# Pairing a minibinder with an exposed strand of a ferredoxin subunit

An exposed β-strand offers backbone hydrogen bonds, but water already satisfies them, so a binder must displace that water while fitting a mixed surround of polar and nonpolar side chains. Here the strand belongs to a Cyclobacteriaceae ferredoxin subunit of nitrite reductase or a ring-hydroxylating dioxygenase, possibly one domain of the protein.

Target sequence: MKEFTVGNSQDQVISLFPERVIKRVALGEKILGVMRVGMEFYAFENSCPHRGASLLQANINGQGEIICPLHQYRFDLKTGQVKAGYCRDLEVFPAILTEDGLKITVPDS

Starting minibinder, 78 residues: GFYEEVKKIAEEAYEKAKKVFGDKVLEYEVVKLSDNQVAITINHLEDGKVYPQILLVNKKDKDIEKKILDFFMTRPNQ

All structures here are predictions, and every verdict on binding is computed from them rather than measured.

The binder's third strand pairs with target R24 and A26, while its first and second strands reach the patch around target G7, Q12 and L16. Each mutant is compared with the parent sequence, meaning the best design so far. Edits always refer to the binder.

## The nonpolar patch and the pairing strand

L33Q ranks far lower than the starting design. Binder L33, on the first strand, rests against target G7, Q12 and L16, with a backbone hydrogen bond to Q12. With glutamine, no reliable pose emerges, plausibly because a polar amide is costly to bury there.

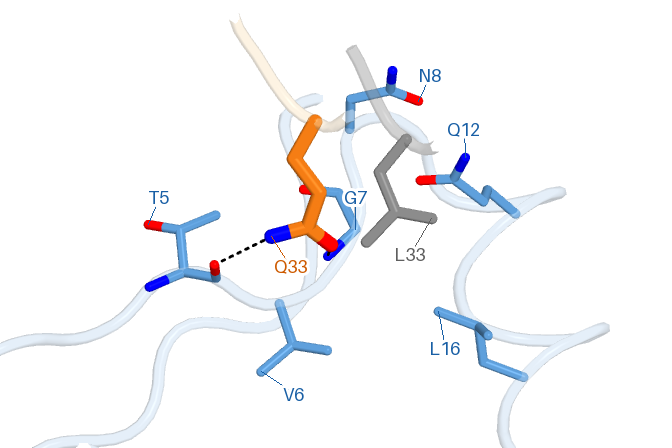
L33Q beside target G7, Q12 and L16, with the old side chain gray, the new one orange and target residues blue. The close-ups each come from a single predicted structure, whose polar contacts are dashed; only those that persist from model to model count as bonds in the text.

I54T is predicted to impair binding severely. Binder I54 lies against target F17 and K23 while its backbone pairs with R24 and A26, and the mutant cannot be placed with confidence. Threonine keeps the β-branch but is smaller and polar, suggesting that strand pairing needs nonpolar support.

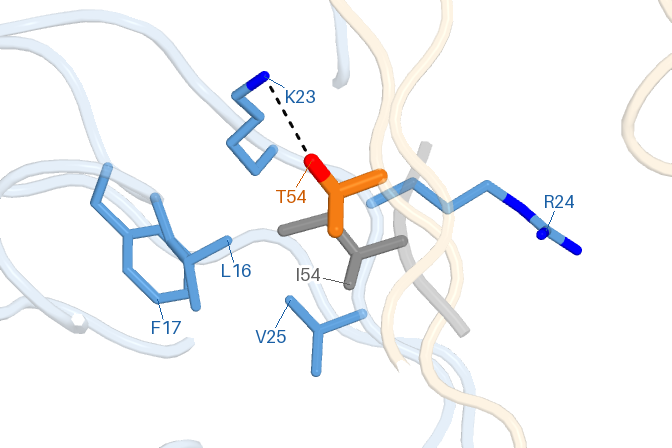
I54T among target L16, F17, K23, R24 and V25.

V50I ranks about level with the parent sequence and is not kept. Either residue at this third-strand position makes a backbone hydrogen bond to target Q57, an interaction with little apparent use for an extra carbon.

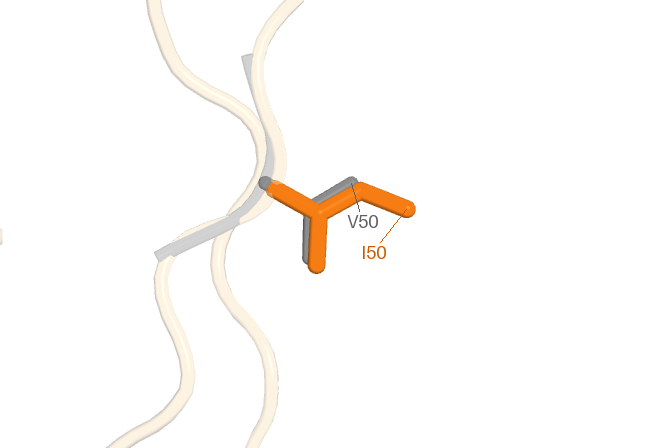
V50I, with no target residue near enough to be drawn.

## The second helix and the strand's flanks

K67L outperforms the parent sequence in silico and is carried forward. Lysine on the binder's second helix has no lasting target contact, whereas leucine settles against target G28. Binder L55 also gains packing against target A26, and binder L56 a backbone hydrogen bond with it, so leucine may help seat this end of the strand.

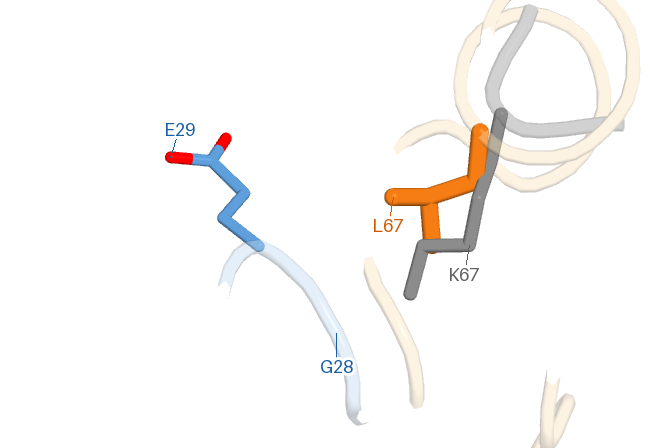
K67L next to target G28 and E29.

Y51R/N77L underperforms by a wide margin in silico. Binder Y51 covers target L56 and Q57, but arginine only grazes Q57, and leucine at loop position 77 loses a faint contact with target S54. Binder K49 and V50 also let go of target Q57, and binder L67 of target G28. Losing the aromatic ring is the likelier cause, though neither edit is isolated.

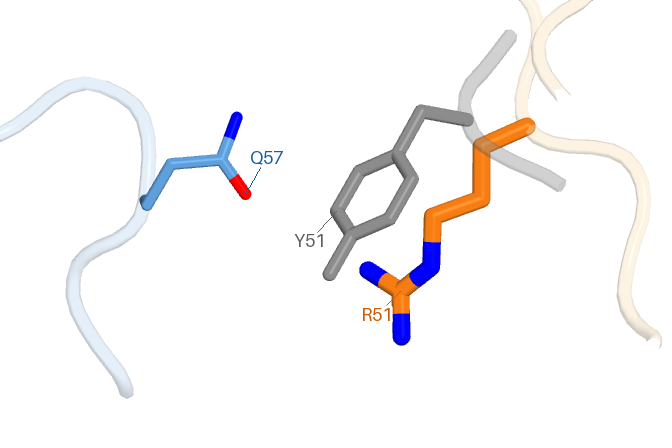
Y51R near target Q57, with the old binder laid onto the new pose.

P52R/I54W is predicted to destabilize the complex greatly. In the parent sequence, both positions touch target K23 and pair with the backbone of target R24; the mutant has no dependable pose. Larger side chains may hold the strands apart, and arginine brings positive charge toward a basic stretch, but either edit could be responsible.

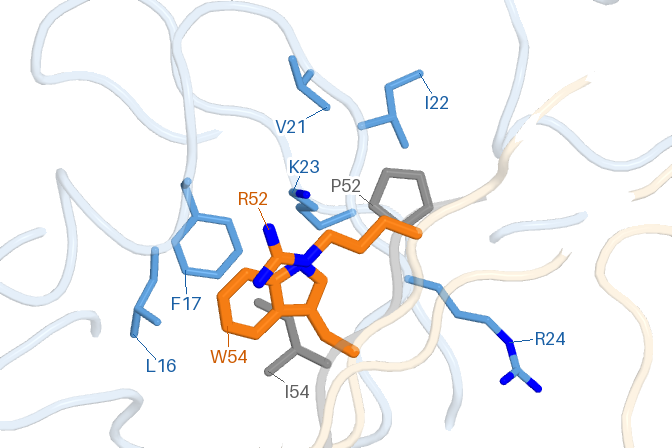
I54W and P52R beside target L16, F17 and V21 through R24.

A39V/Q53W ranks much lower. Binder A39, on the second strand, just brushes target L16, while binder Q53 lies along target R24 and hydrogen-bonds to it. No convincing complex is modelled for the mutant. Loss of the glutamine's bond and crowding by either new residue are all possible reasons.

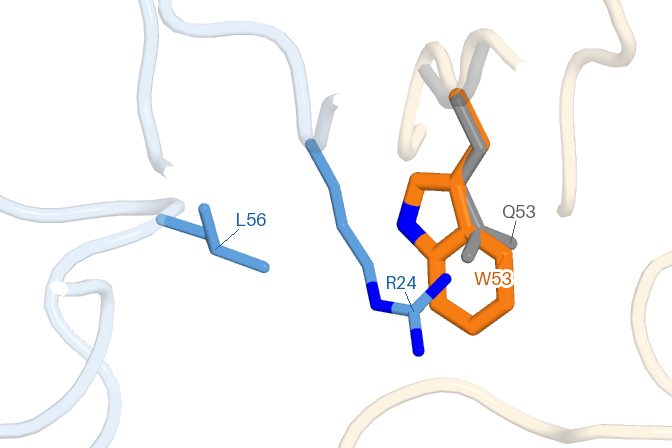
Q53W with target R24 and L56.

## Around target L16

I54L/V57L ranks higher and becomes the parent sequence, retaining K67L. Binder residue 54 keeps its backbone pairing, but its side chain shifts from target F17 and K23 to the aliphatic L16 and V25. Binder P52 gains target V21, while binder L67 loses its packing with target G28. Binder residue 57 makes no persistent contact before or after, so a better fit at 54 is the natural inference, although the edits are not separated.

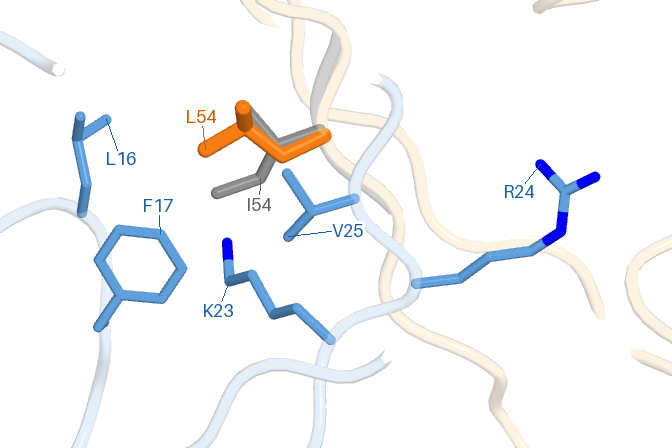
I54L among target L16, F17, K23, R24 and V25.

With L33R, the prediction is sharply impaired binding. Leucine's fit against target G7, Q12 and L16 gives way to an uncertain pose. As with glutamine, this patch seems poorly suited to a polar group, here a charged one.

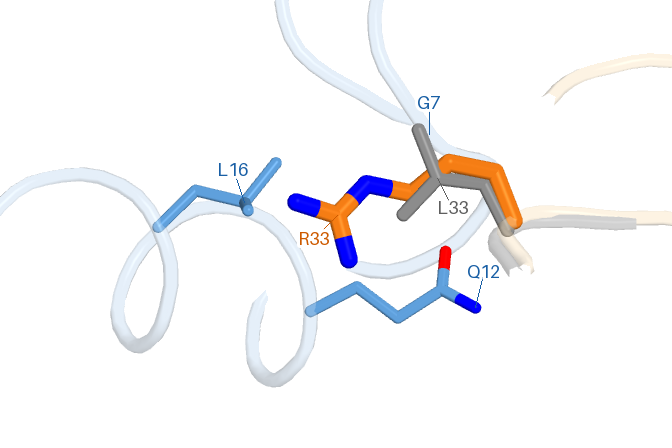
L33R near target G7, Q12 and L16, with the mutant laid onto the earlier design's pose.

L33A/V50A underperforms heavily in silico. Binder A33 still touches target G7 but no longer Q12 or L16, and its backbone bond moves to target N8. Binder K32 picks up a backbone bond to target Q12, while binder L55 leaves target A26. Since binder A50 retains its bond to target Q57, the shortening at 33 probably matters more.

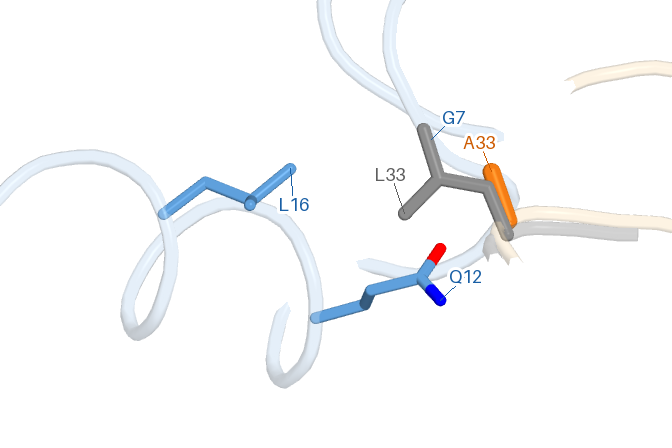
L33A facing target G7, Q12 and L16.

## The target loop from S54 to Q57

N77V leaves the ranking essentially unchanged, and the parent sequence stays. Asparagine and valine both only skim target S54, so this binder loop position appears to contribute little.

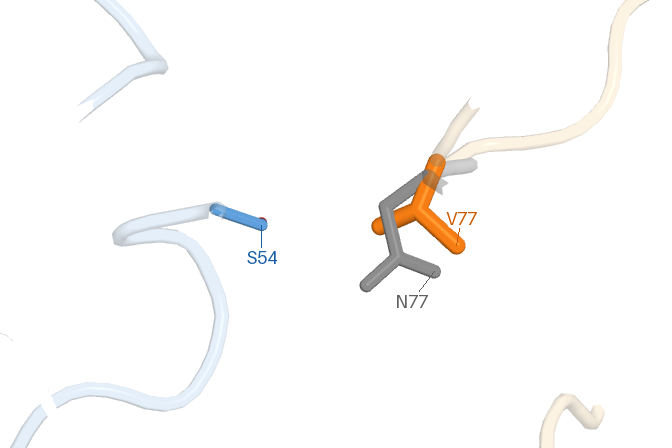
N77V beside target S54.

T41Y/Y51M is predicted to destabilize the complex markedly. Binder T41, on the second strand, lightly touches target L16 and K23, and binder Y51 rests on target L56 and Q57. The mutant yields no trustworthy pose. Tyrosine at 41 may crowd the interface, or methionine may be a poor substitute for the flat ring at 51.

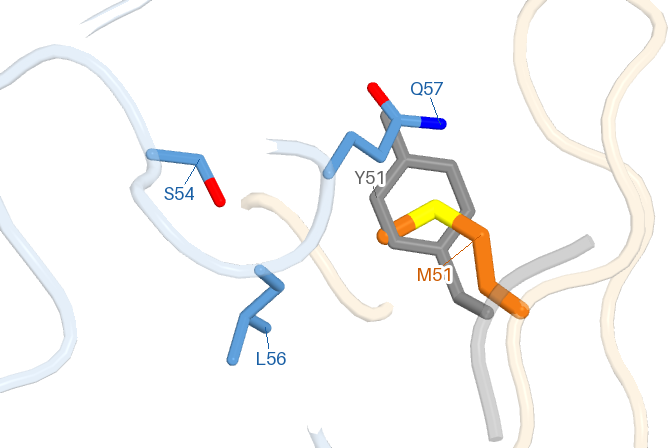
Y51M with target S54, L56 and Q57.

## The centre of the paired strands

L54W/L56F ranks far below the parent sequence. Binder F56 adds target L16, F17 and V25 to the V6 and L27 that leucine reaches, but binder W54 trades target L16 and V25 for K23 and loses its backbone bond with A26. Binder L67 and R75 gain contacts, while binder L33 leaves target G7 and binder K49 and V50 leave target Q57. The added bulk seems to buy local packing at the expense of strand pairing.

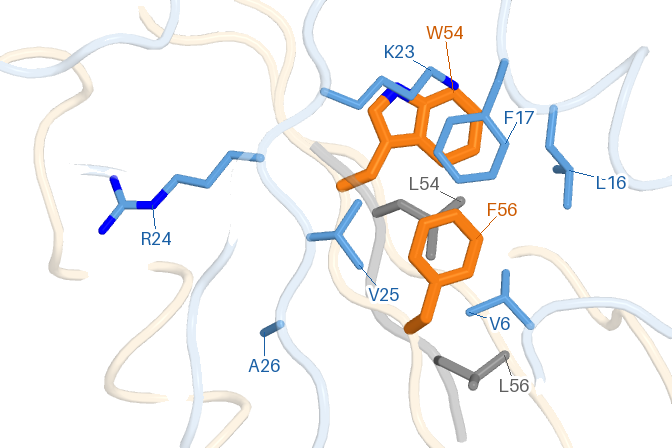
L56F and L54W among target V6, L16, F17 and K23 through A26.

L54V underperforms in silico, plainly but not drastically. Valine preserves the backbone pairing and touches target V25, but meets K23 in place of L16. Binder L33 also loses target L16, though binder N77 gains a hydrogen bond to target S54. Valine probably has suitable chemistry but too little reach.

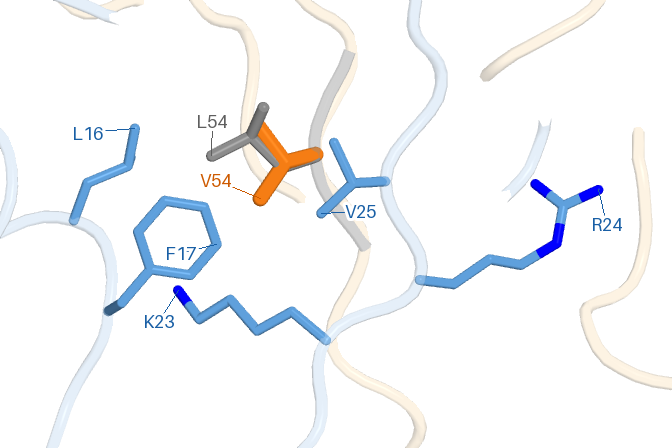
L54V beside target L16, F17, K23, R24 and V25.

## The neighbouring strands and the rim

Q37F/L67F is predicted to impair binding substantially. Binder Q37, on the second strand, hydrogen-bonds to the backbone of target T5 and G7, which a phenylalanine side chain cannot do, and F37 finds no stable contact. Binder F67 lies against target E29, where leucine only brushes G28, and binder L33 loses target L16 while gaining a backbone bond to N8. The missing amide is a reasonable explanation, but L67F may share the cost.

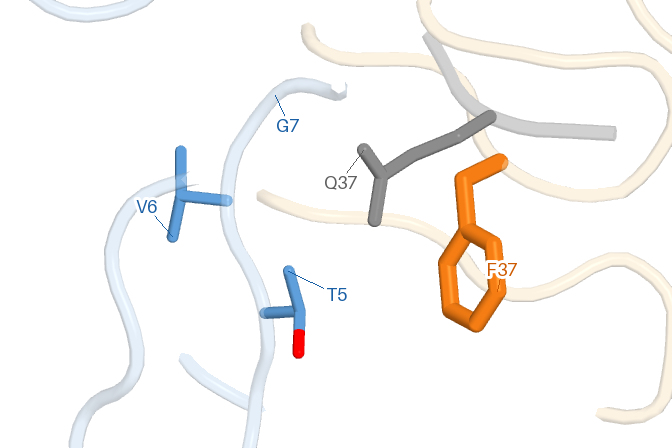
Q37F next to target T5, V6 and G7.

L33Q/L54F ranks far lower. Both original leucines touch target L16, and without them the binder's placement is unresolved. L33Q alone is already very damaging in the starting design, so this says little about phenylalanine at 54.

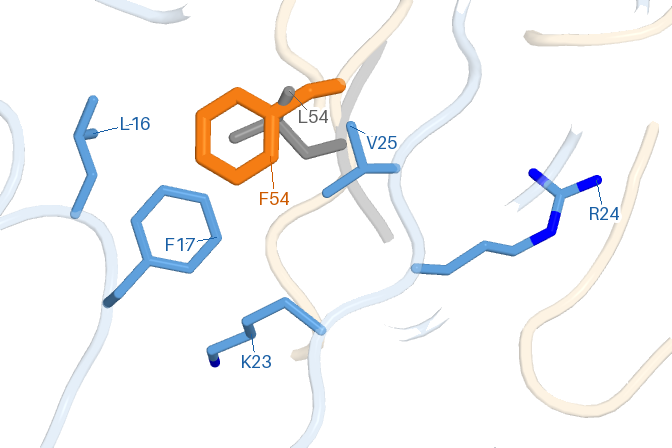
L54F among target L16, F17, K23, R24 and V25.

K32H performs on a par with the parent sequence in silico and is not adopted. Either residue on the first strand makes only glancing contact with target Q12. A hydrogen bond appears between binder N77 and target S54, without evident benefit.

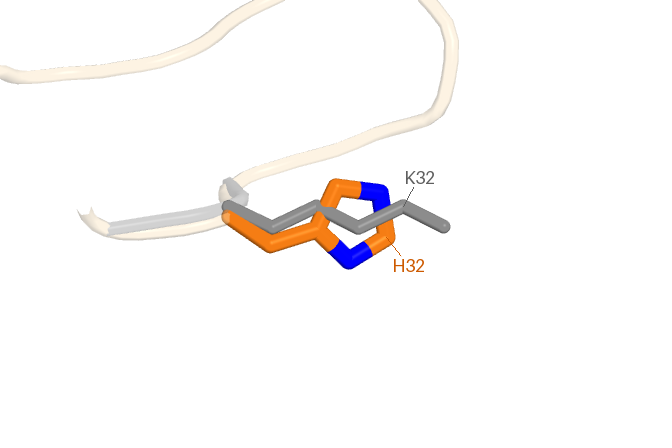
K32H, with no target residue close enough to show.

K49Q is predicted to leave binding much as it is, so the parent sequence stands. Glutamine at this third-strand position leans on target Q57 as lysine does, suggesting that the contact does not need a positive charge.

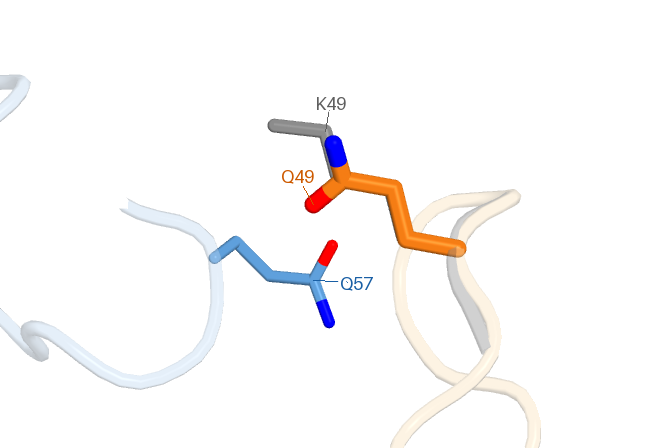
K49Q beside target Q57.

## The whole interface

The best design carries I54L/V57L/K67L, ranks far higher than the start and has a confidently predicted interface.

Its sequence: GFYEEVKKIAEEAYEKAKKVFGDKVLEYEVVKLSDNQVAITINHLEDGKVYPQLLLLNKKDKDIEKLILDFFMTRPNQ

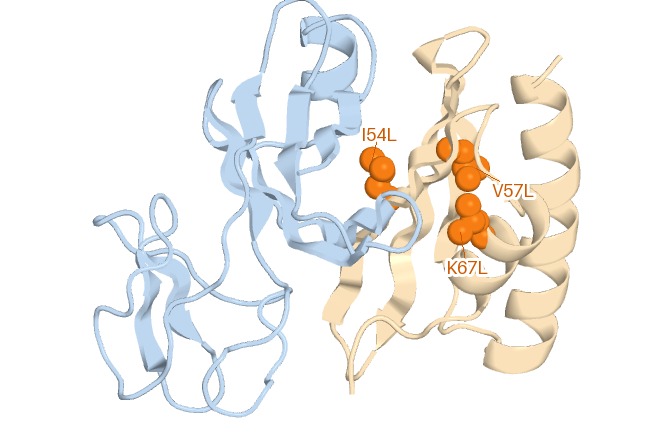
The final complex, with the target pale blue, the binder pale orange and side chains that differ from the start as orange spheres.

The predictions favor a binder strand whose positions 52, 54 and 56 pair with the backbone of target R24 and A26, supported by medium-sized aliphatic side chains. The clearest evidence is at binder positions 33 and 54, where leucines converge on target L16. Leucine also ranks above lysine at binder position 67, although its own contact with target G28 fades in the best design.

On the weaker evidence of paired edits, the predictions favor keeping binder P52 and L56, an aromatic ring at 51 over target L56 and Q57, and hydrogen-bonding glutamines at 37 and 53. Binder positions 32, 49, 50 and 77 tolerate the single edits tried. The models argue against polar residues at 33 or 54, against shortening those leucines and, more tentatively, against adding bulky aromatics where the strands meet.